Side-chain replacements in a minibinder against an Actinomycetes peptidylprolyl isomerase

The starting design was a 70-residue minibinder with three helices and a short strand, set against a peptidylprolyl isomerase from Actinomycetes. All structures and binding effects were computed, and none was measured.

Target sequence: MRKTTAALSALALSTLVLTGCSAAAPTFDGAACERDSSAALERSVTVTGDLGAPQVEIELPVHTGKPAYADIITGDGRAITDSRQEAILTRVLVNGTTGQTLDAQLKLWSPESAGAELSGVDEALACATAGSRIVASIPASELPEGAAQQIGLDANDSLVAVYDVRYTALAKADGSAVFNDAPGLPSVVRAPDGRPGVIIPDTAAPKKTITETLLQGEHEKVGDGTALIRSTSVGWTSRSVGQTTWDATLTGTDGLPAEVVDAVSSSRVGSQLMVIVPTESGDDATVYVVDVLGVIPEELMGR

Starting binder sequence: DRDELLDLFLRFLRLIEADGAKFVFDGPDDDDNGDDFFHDLIDQAYKSGDYDEFFLFAFQFLRKRRRLRR

In silico complex, binder last:
Amino acid sequence: MRKTTAALSALALSTLVLTGCSAAAPTFDGAACERDSSAALERSVTVTGDLGAPQVEIELPVHTGKPAYADIITGDGRAITDSRQEAILTRVLVNGTTGQTLDAQLKLWSPESAGAELSGVDEALACATAGSRIVASIPASELPEGAAQQIGLDANDSLVAVYDVRYTALAKADGSAVFNDAPGLPSVVRAPDGRPGVIIPDTAAPKKTITETLLQGEHEKVGDGTALIRSTSVGWTSRSVGQTTWDATLTGTDGLPAEVVDAVSSSRVGSQLMVIVPTESGDDATVYVVDVLGVIPEELMGR
Amino acid sequence: DRDELLDLFLRFLRLIEADGAKFVFDGPDDDDNGDDFFHDLIDQAYKSGDYDEFFLFAFQFLRKRRRLRR
Repeated sequence: MRKTTAALSALALSTLVLTGCSAAAPTFDGAACERDSSAALERSVTVTGDLGAPQVEIELPVHTGKPAYADIITGDGRAITDSRQEAILTRVLVNGTTGQTLDAQLKLWSPESAGAELSGVDEALACATAGSRIVASIPASELPEGAAQQIGLDANDSLVAVYDVRYTALAKADGSAVFNDAPGLPSVVRAPDGRPGVIIPDTAAPKKTITETLLQGEHEKVGDGTALIRSTSVGWTSRSVGQTTWDATLTGTDGLPAEVVDAVSSSRVGSQLMVIVPTESGDDATVYVVDVLGVIPEELMGR
Repeated sequence: DRDELLDLFLRFLRLIEADGAKFVFDGPDDDDNGDDFFHDLIDQAYKSGDYDEFFLFAFQFLRKRRRLRR
């Protein structure tokens, strides 16, 4: 209870930082998550309403010299600890002086693609947990040229953004390794970031679909839900990568063969799957290595 | 030791090629021949002291190779 309340300058540096970063604190890409929540911002803005339906009231006009954020609710869900994780957010934009709502939408967001998000907000969303509510303030001077005038924000005012973290996906499959020794089938290794390397053997392409679990996930089942995945395809005869989504935002299974969709639907989040699909001609095959990284929560499907 | 791990991986690549198999990796466009892929793998194993990813991969490949060549 008192581990962070002591105003110890050098001890506060070591005690606040160490205590705040101890056994429960998340890390981001191996670095401690130093949450610098603004008490002043928290006093200026009241946010009520259930997660996904924030109701914002400006108690005091928000005038910050630089971007700031405040943690209103800290969720107990999966934290964003890796630059390749993605999240589903509800974002509400509010004029920090008048309290007028300017925008409200559901967004897919990631730390790696965050250059398109508002200035200074990336730090607030990195290390966030699912179930969190975060208020950010962005001074008009930090907005893109002309943006403040376009939305009716005076030069001395701040934009207030409220983020509800609705879901966080995995960065890579985290399941337990499954031993596979069937002759004539590919072997798979993973880089630290999850990208696969595949050995294509000097054997004939399989004539029928083969599905193998490479890592067995233990999170939620996909079932009939909408999966969030990363995948790599390798041509059997070409011995080269066909398509990869490791350089892009998470995708669903649209455009993948039915055999791959079926394997994903039968799996748990955290799994890595290998699905070998023969071509229609039957003289070649494509090897799909698929990381099952999330499933969109049912309450978000109909929006 | 890191140099020993690198030597083991290079020997592994030569064994893959000798079998007529091909190692295909999903890596950055500028990662010629998968050098960054393998260095990242080796560095992670060395830093963590956890070699299970490498040993599982190697053991699975060697067992498939043995069964295939029967």

Below, positions up to 70 belong to the binder and higher ones to the target. The binder's strand paired with a target strand through backbone hydrogen bonds, K22 to I200 and V24 to V198. F23, F37 and F57 gathered around target V189, while D26 and E53 formed salt bridges with R195 and R190. The third helix ran along the target's A177–P186 loop.

1. The first step combined D26->G, L41->Y, F57->Y and K64->H. Against the starting design, this variant lost on predicted affinity. Glycine gave up the salt bridge to R195 and hydrogen bonds to P196, T232 and T244. Y57 kept only V189 from the phenylalanine's patch of S187, V188, V189 and I199, and H64 lost the hydrogen bond to P186. These losses probably outweighed the new contact between Y41 and P192.

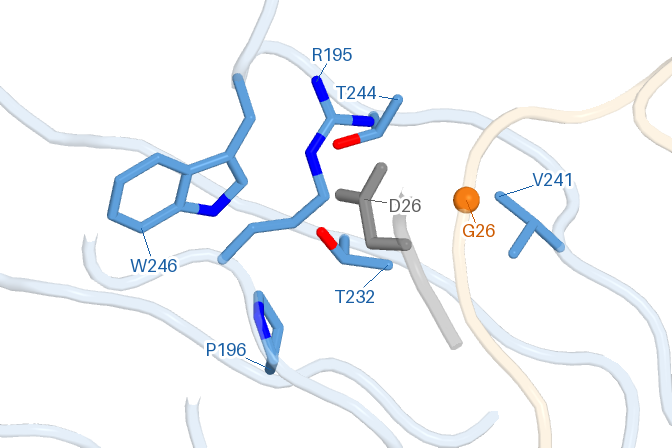
D26->G near target R195, P196, T232 and T244, with the old side chain gray, the new one orange and target residues blue. Each close-up shows one of several predicted models, with close polar atoms joined by dashes; the text goes by what most predictions agree on, which may be fewer bonds.

2. The variant with A21->Y and F37->E behaved in the model as a severely compromised binder. Y21 gained contacts with I199 and P201, but E37 had no lasting contact where the phenylalanine had covered V189, A191, P196 and G197. Replacing a ring with a charge on this nonpolar surface was the likelier cause.

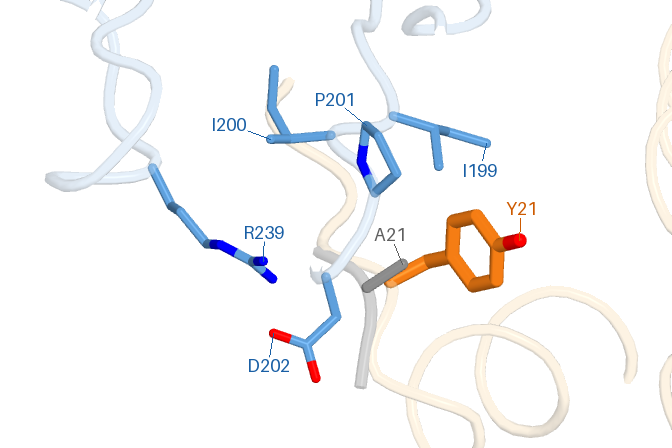
A21->Y beside target I199, P201 and D202.

3. With F23->Y, D26->E, Q44->R and L68->V, the binder's predicted hold on the target was weaker. Y23 and V68 preserved the old contacts, whereas R44 only grazed P192. E26 retained the charge but not the salt bridge or threonine hydrogen bonds, perhaps because it was one carbon longer. The unchanged E53 also lost R190.

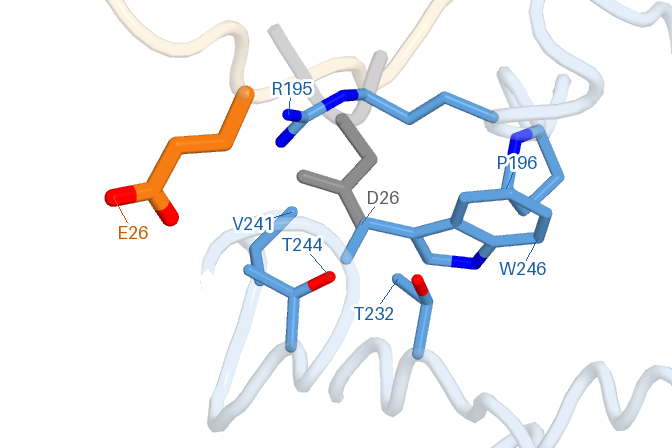
D26->E near target R195, T232, V241 and T244.

4. For K22->R, D26->N, D40->A and Q44->R, affinity was estimated to be far lower than that of the starting design. The variant could not be placed reliably, so its contacts were unknown. It removed the charge that had paired with R195 and altered both residues resting on P192, but no single cause could be identified.

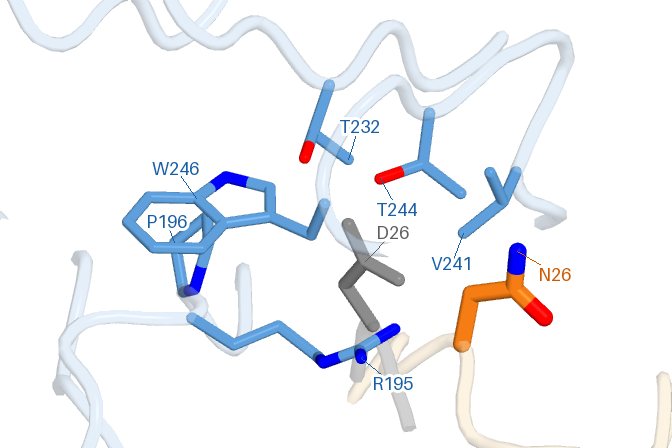
D26->N near target R195, P196 and T244.

5. The predicted effect of D19->N, F37->Y, E53->M and F57->E was strongly unfavorable for binding. No dependable arrangement of the complex emerged. Methionine could not reproduce the salt bridge to R190, and glutamate put a charge where F57 had met V189 and I199. Either could have been costly, as could the added hydroxyl at position 37.

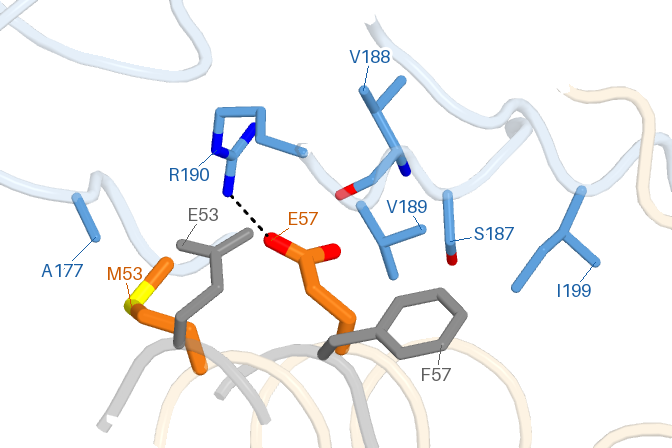
F57->E and E53->M beside target V189, R190 and I199.

6. The variant with Q44->E and F61->Y was predicted to bind more tightly than the starting design. E44 still lay against P192 and Y61 against I199, while F23 gained I199 and L56 gained F179. Slightly closer packing may have helped, although the replaced residues' own contacts did not explain the gain. Both replacements were carried forward.

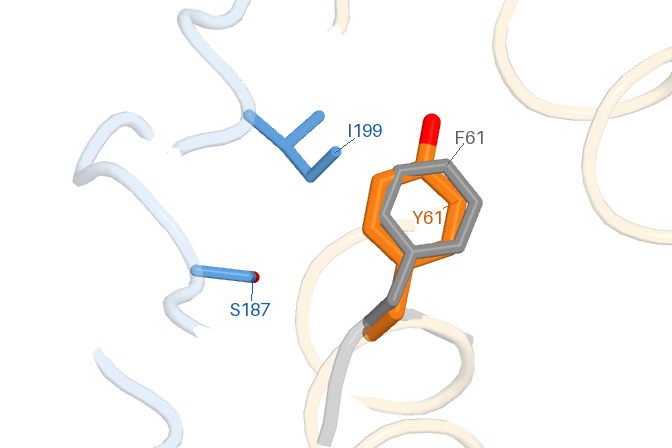
F61->Y beside target S187 and I199.

7. Against the best design so far, the variant with G20->N, A21->W, E53->W and R67->V lost heavily on predicted affinity. N20 added a hydrogen bond to D202, and W21 lay along I199, I200 and P201. However, W53 lost the salt bridge to R190, V67 lost the one to D181, and Y61 left I199. The added loop contacts apparently could not compensate.

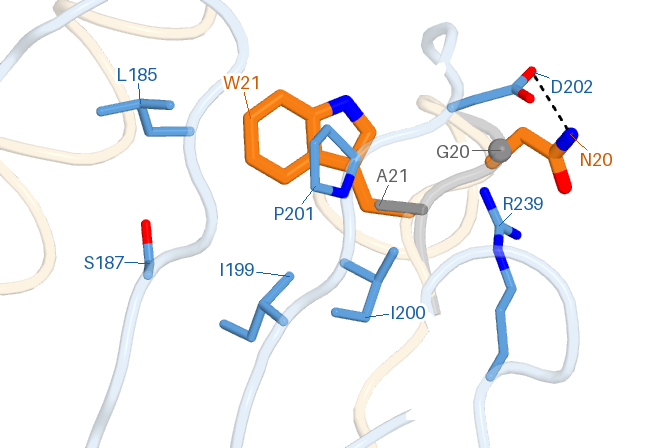
A21->W and G20->N beside target I199, I200, P201 and D202.

8. The variant with L41->I, E53->T, F57->M and F59->N was modelled as a poorer binder than the best design so far. I41 remained marginal and N59 contacted F179. The short, neutral T53 no longer engaged R190, and M57 retained only V189, as tyrosine had. The lost charge pair and reduced nonpolar coverage were both plausible causes.

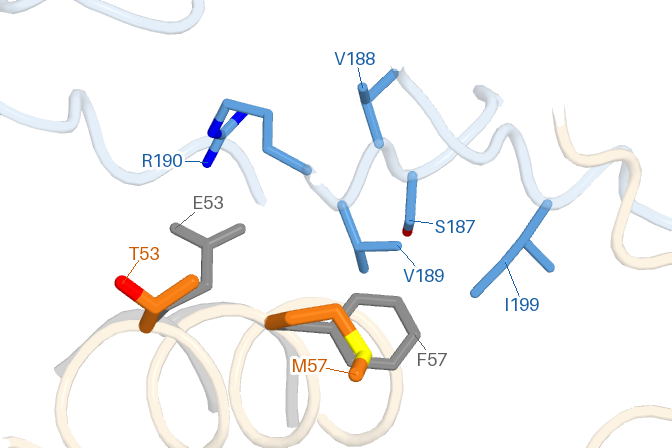
F57->M and E53->T beside target V189, R190 and I199.

9. With A21->S, F59->D, Q60->E and R67->K, the computed hold on the target was stronger. Serine, unlike alanine, contacted P201 and hydrogen-bonded to the backbone of D202. D59 rested on F179, which the phenylalanine had only brushed. E60 preserved the hydrogen bond to N180 and K67 the salt bridge to D181, although R63 lost its own. Adding contacts while conserving most others may have explained the gain, and all four replacements were kept.

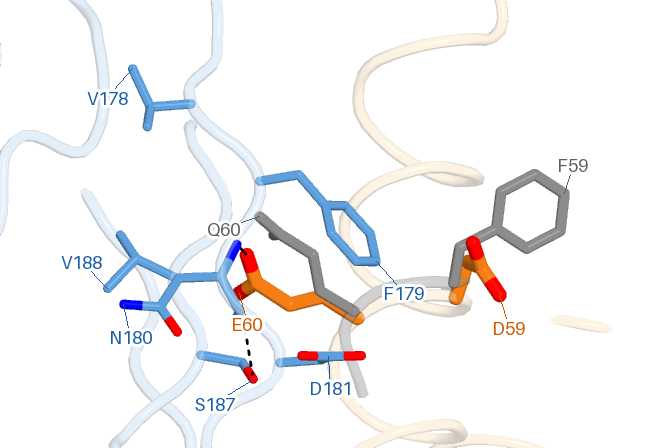
Q60->E and F59->D beside target F179, N180 and D181.

10. For D1->N, L41->F, I42->F and L56->F, affinity was estimated to be higher than that of the best design so far. Both leucines had been at the fringe of the interface, but F41 reached V189 and F56 spread over A177, V178 and F179. The larger rings probably covered these nonpolar surfaces better, since positions 1 and 42 stayed clear of the target. F25 also gained A191 and R195, while D26 lost its backbone bond to P196. All four replacements were carried forward.

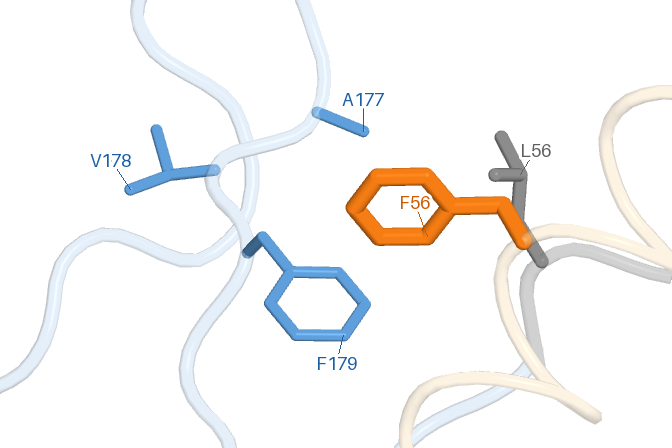
L56->F beside target A177, V178 and F179, with the old binder laid onto the new pose.

11. The modelled effect of L5->Y, V24->M, E44->F and D50->Q was highly unfavorable for binding, and the binder's position was left uncertain. V24 had paired with V198 and nestled among V234, R239, S240 and V241. Methionine is longer and less inclined to form strands, so it may have disturbed this fit. E44 had touched P192, whereas L5 and D50 could have mattered through the fold.

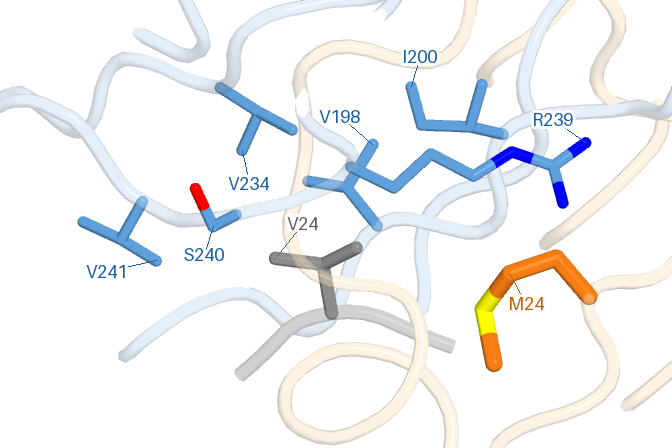
V24->M near target V198, V234 and R239, with the variant laid onto the earlier design's pose.

12. The variant with F23->Y, F25->G, Y51->A and E60->A was predicted to bind far less tightly than the best design so far. It yielded no trustworthy docked structure. Glycine removed the ring that had covered A191, R195, P196 and G197, and alanine removed the side chain that had engaged F179 and N180. Both were plausible costs, though inseparable from the other replacements.

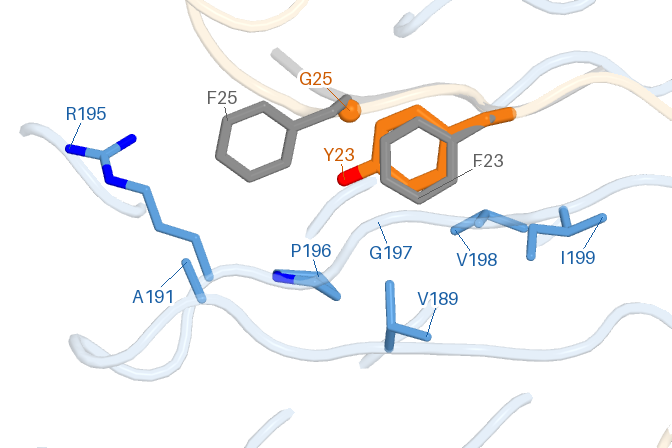
F23->Y and F25->G beside target V189, A191, P196 and G197.

13. Against the best design so far, the variant with D26->P and A45->I lost on predicted affinity. P26 kept the backbone hydrogen bond to R195 and the contact with V241, adding P196, T232 and T244, and I45 reached P192. However, F37 lost V189, R190 and A191. The new contacts may have come at the cost of displacing this ring.

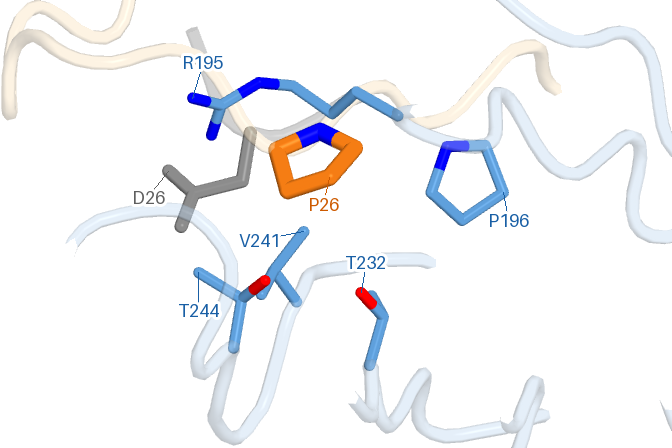
D26->P near target R195, P196, T232 and T244.

14. The variant with D26->P and Y51->E behaved in the model as a much weaker binder than the best design so far. P26 made the same contacts as in step 13 and F37 lost the same ones, implicating the shared proline. Neither tyrosine nor glutamate at position 51 engaged the target, so the contacts did not explain the larger drop. Y51 may have supported the binder's fold.

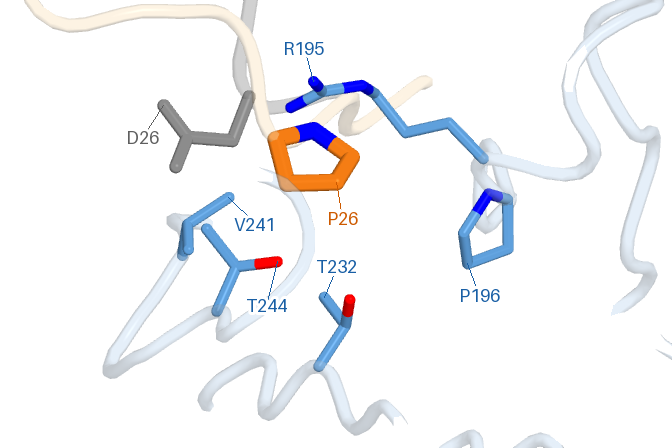
D26->P beside target R195, V241 and T244.

The best design overall came from step 10 and combined the replacements of steps 6, 9 and 10. It was predicted to bind far better than the starting design, with a confidently modelled interface.

Final binder sequence: NRDELLDLFLRFLRLIEADGSKFVFDGPDDDDNGDDFFHDFFDEAYKSGDYDEFFFFADEYLRKRRKLRR

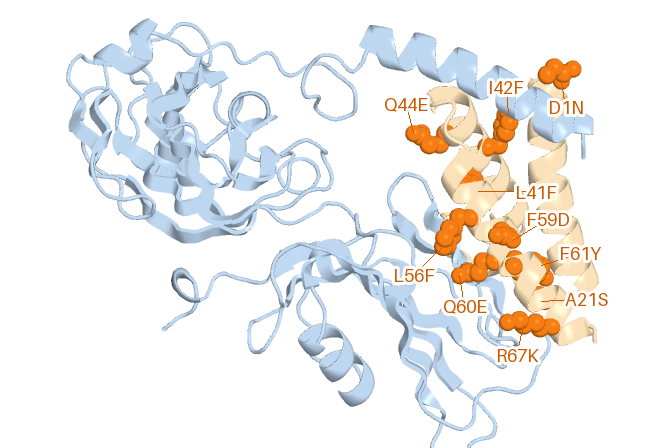
The whole final complex, with the target pale blue, the binder pale orange and side chains that differ from the start as orange spheres.

The predictions favored a binder that paired its strand with target V198 and I200, with a compact valine at position 24. They favored phenylalanines at 23, 25, 37, 41 and 57 over the surface spanning V189, A191, G197 and I199, and another at 56 against A177–F179. Around these, the preferred residues were aspartate at 26 beside R195, glutamate at 53 opposite R190, a hydrogen-bonding side chain at 60 for N180, and a basic residue at 67 opposite D181.

The predictions disfavored variants that put charges at 37 or 57, replaced D26 or E53, removed the ring at 25 or 51, or placed a bulky aromatic at 21, where serine was accommodated. Because every step combined replacements, these preferences remained inferences about the individual positions.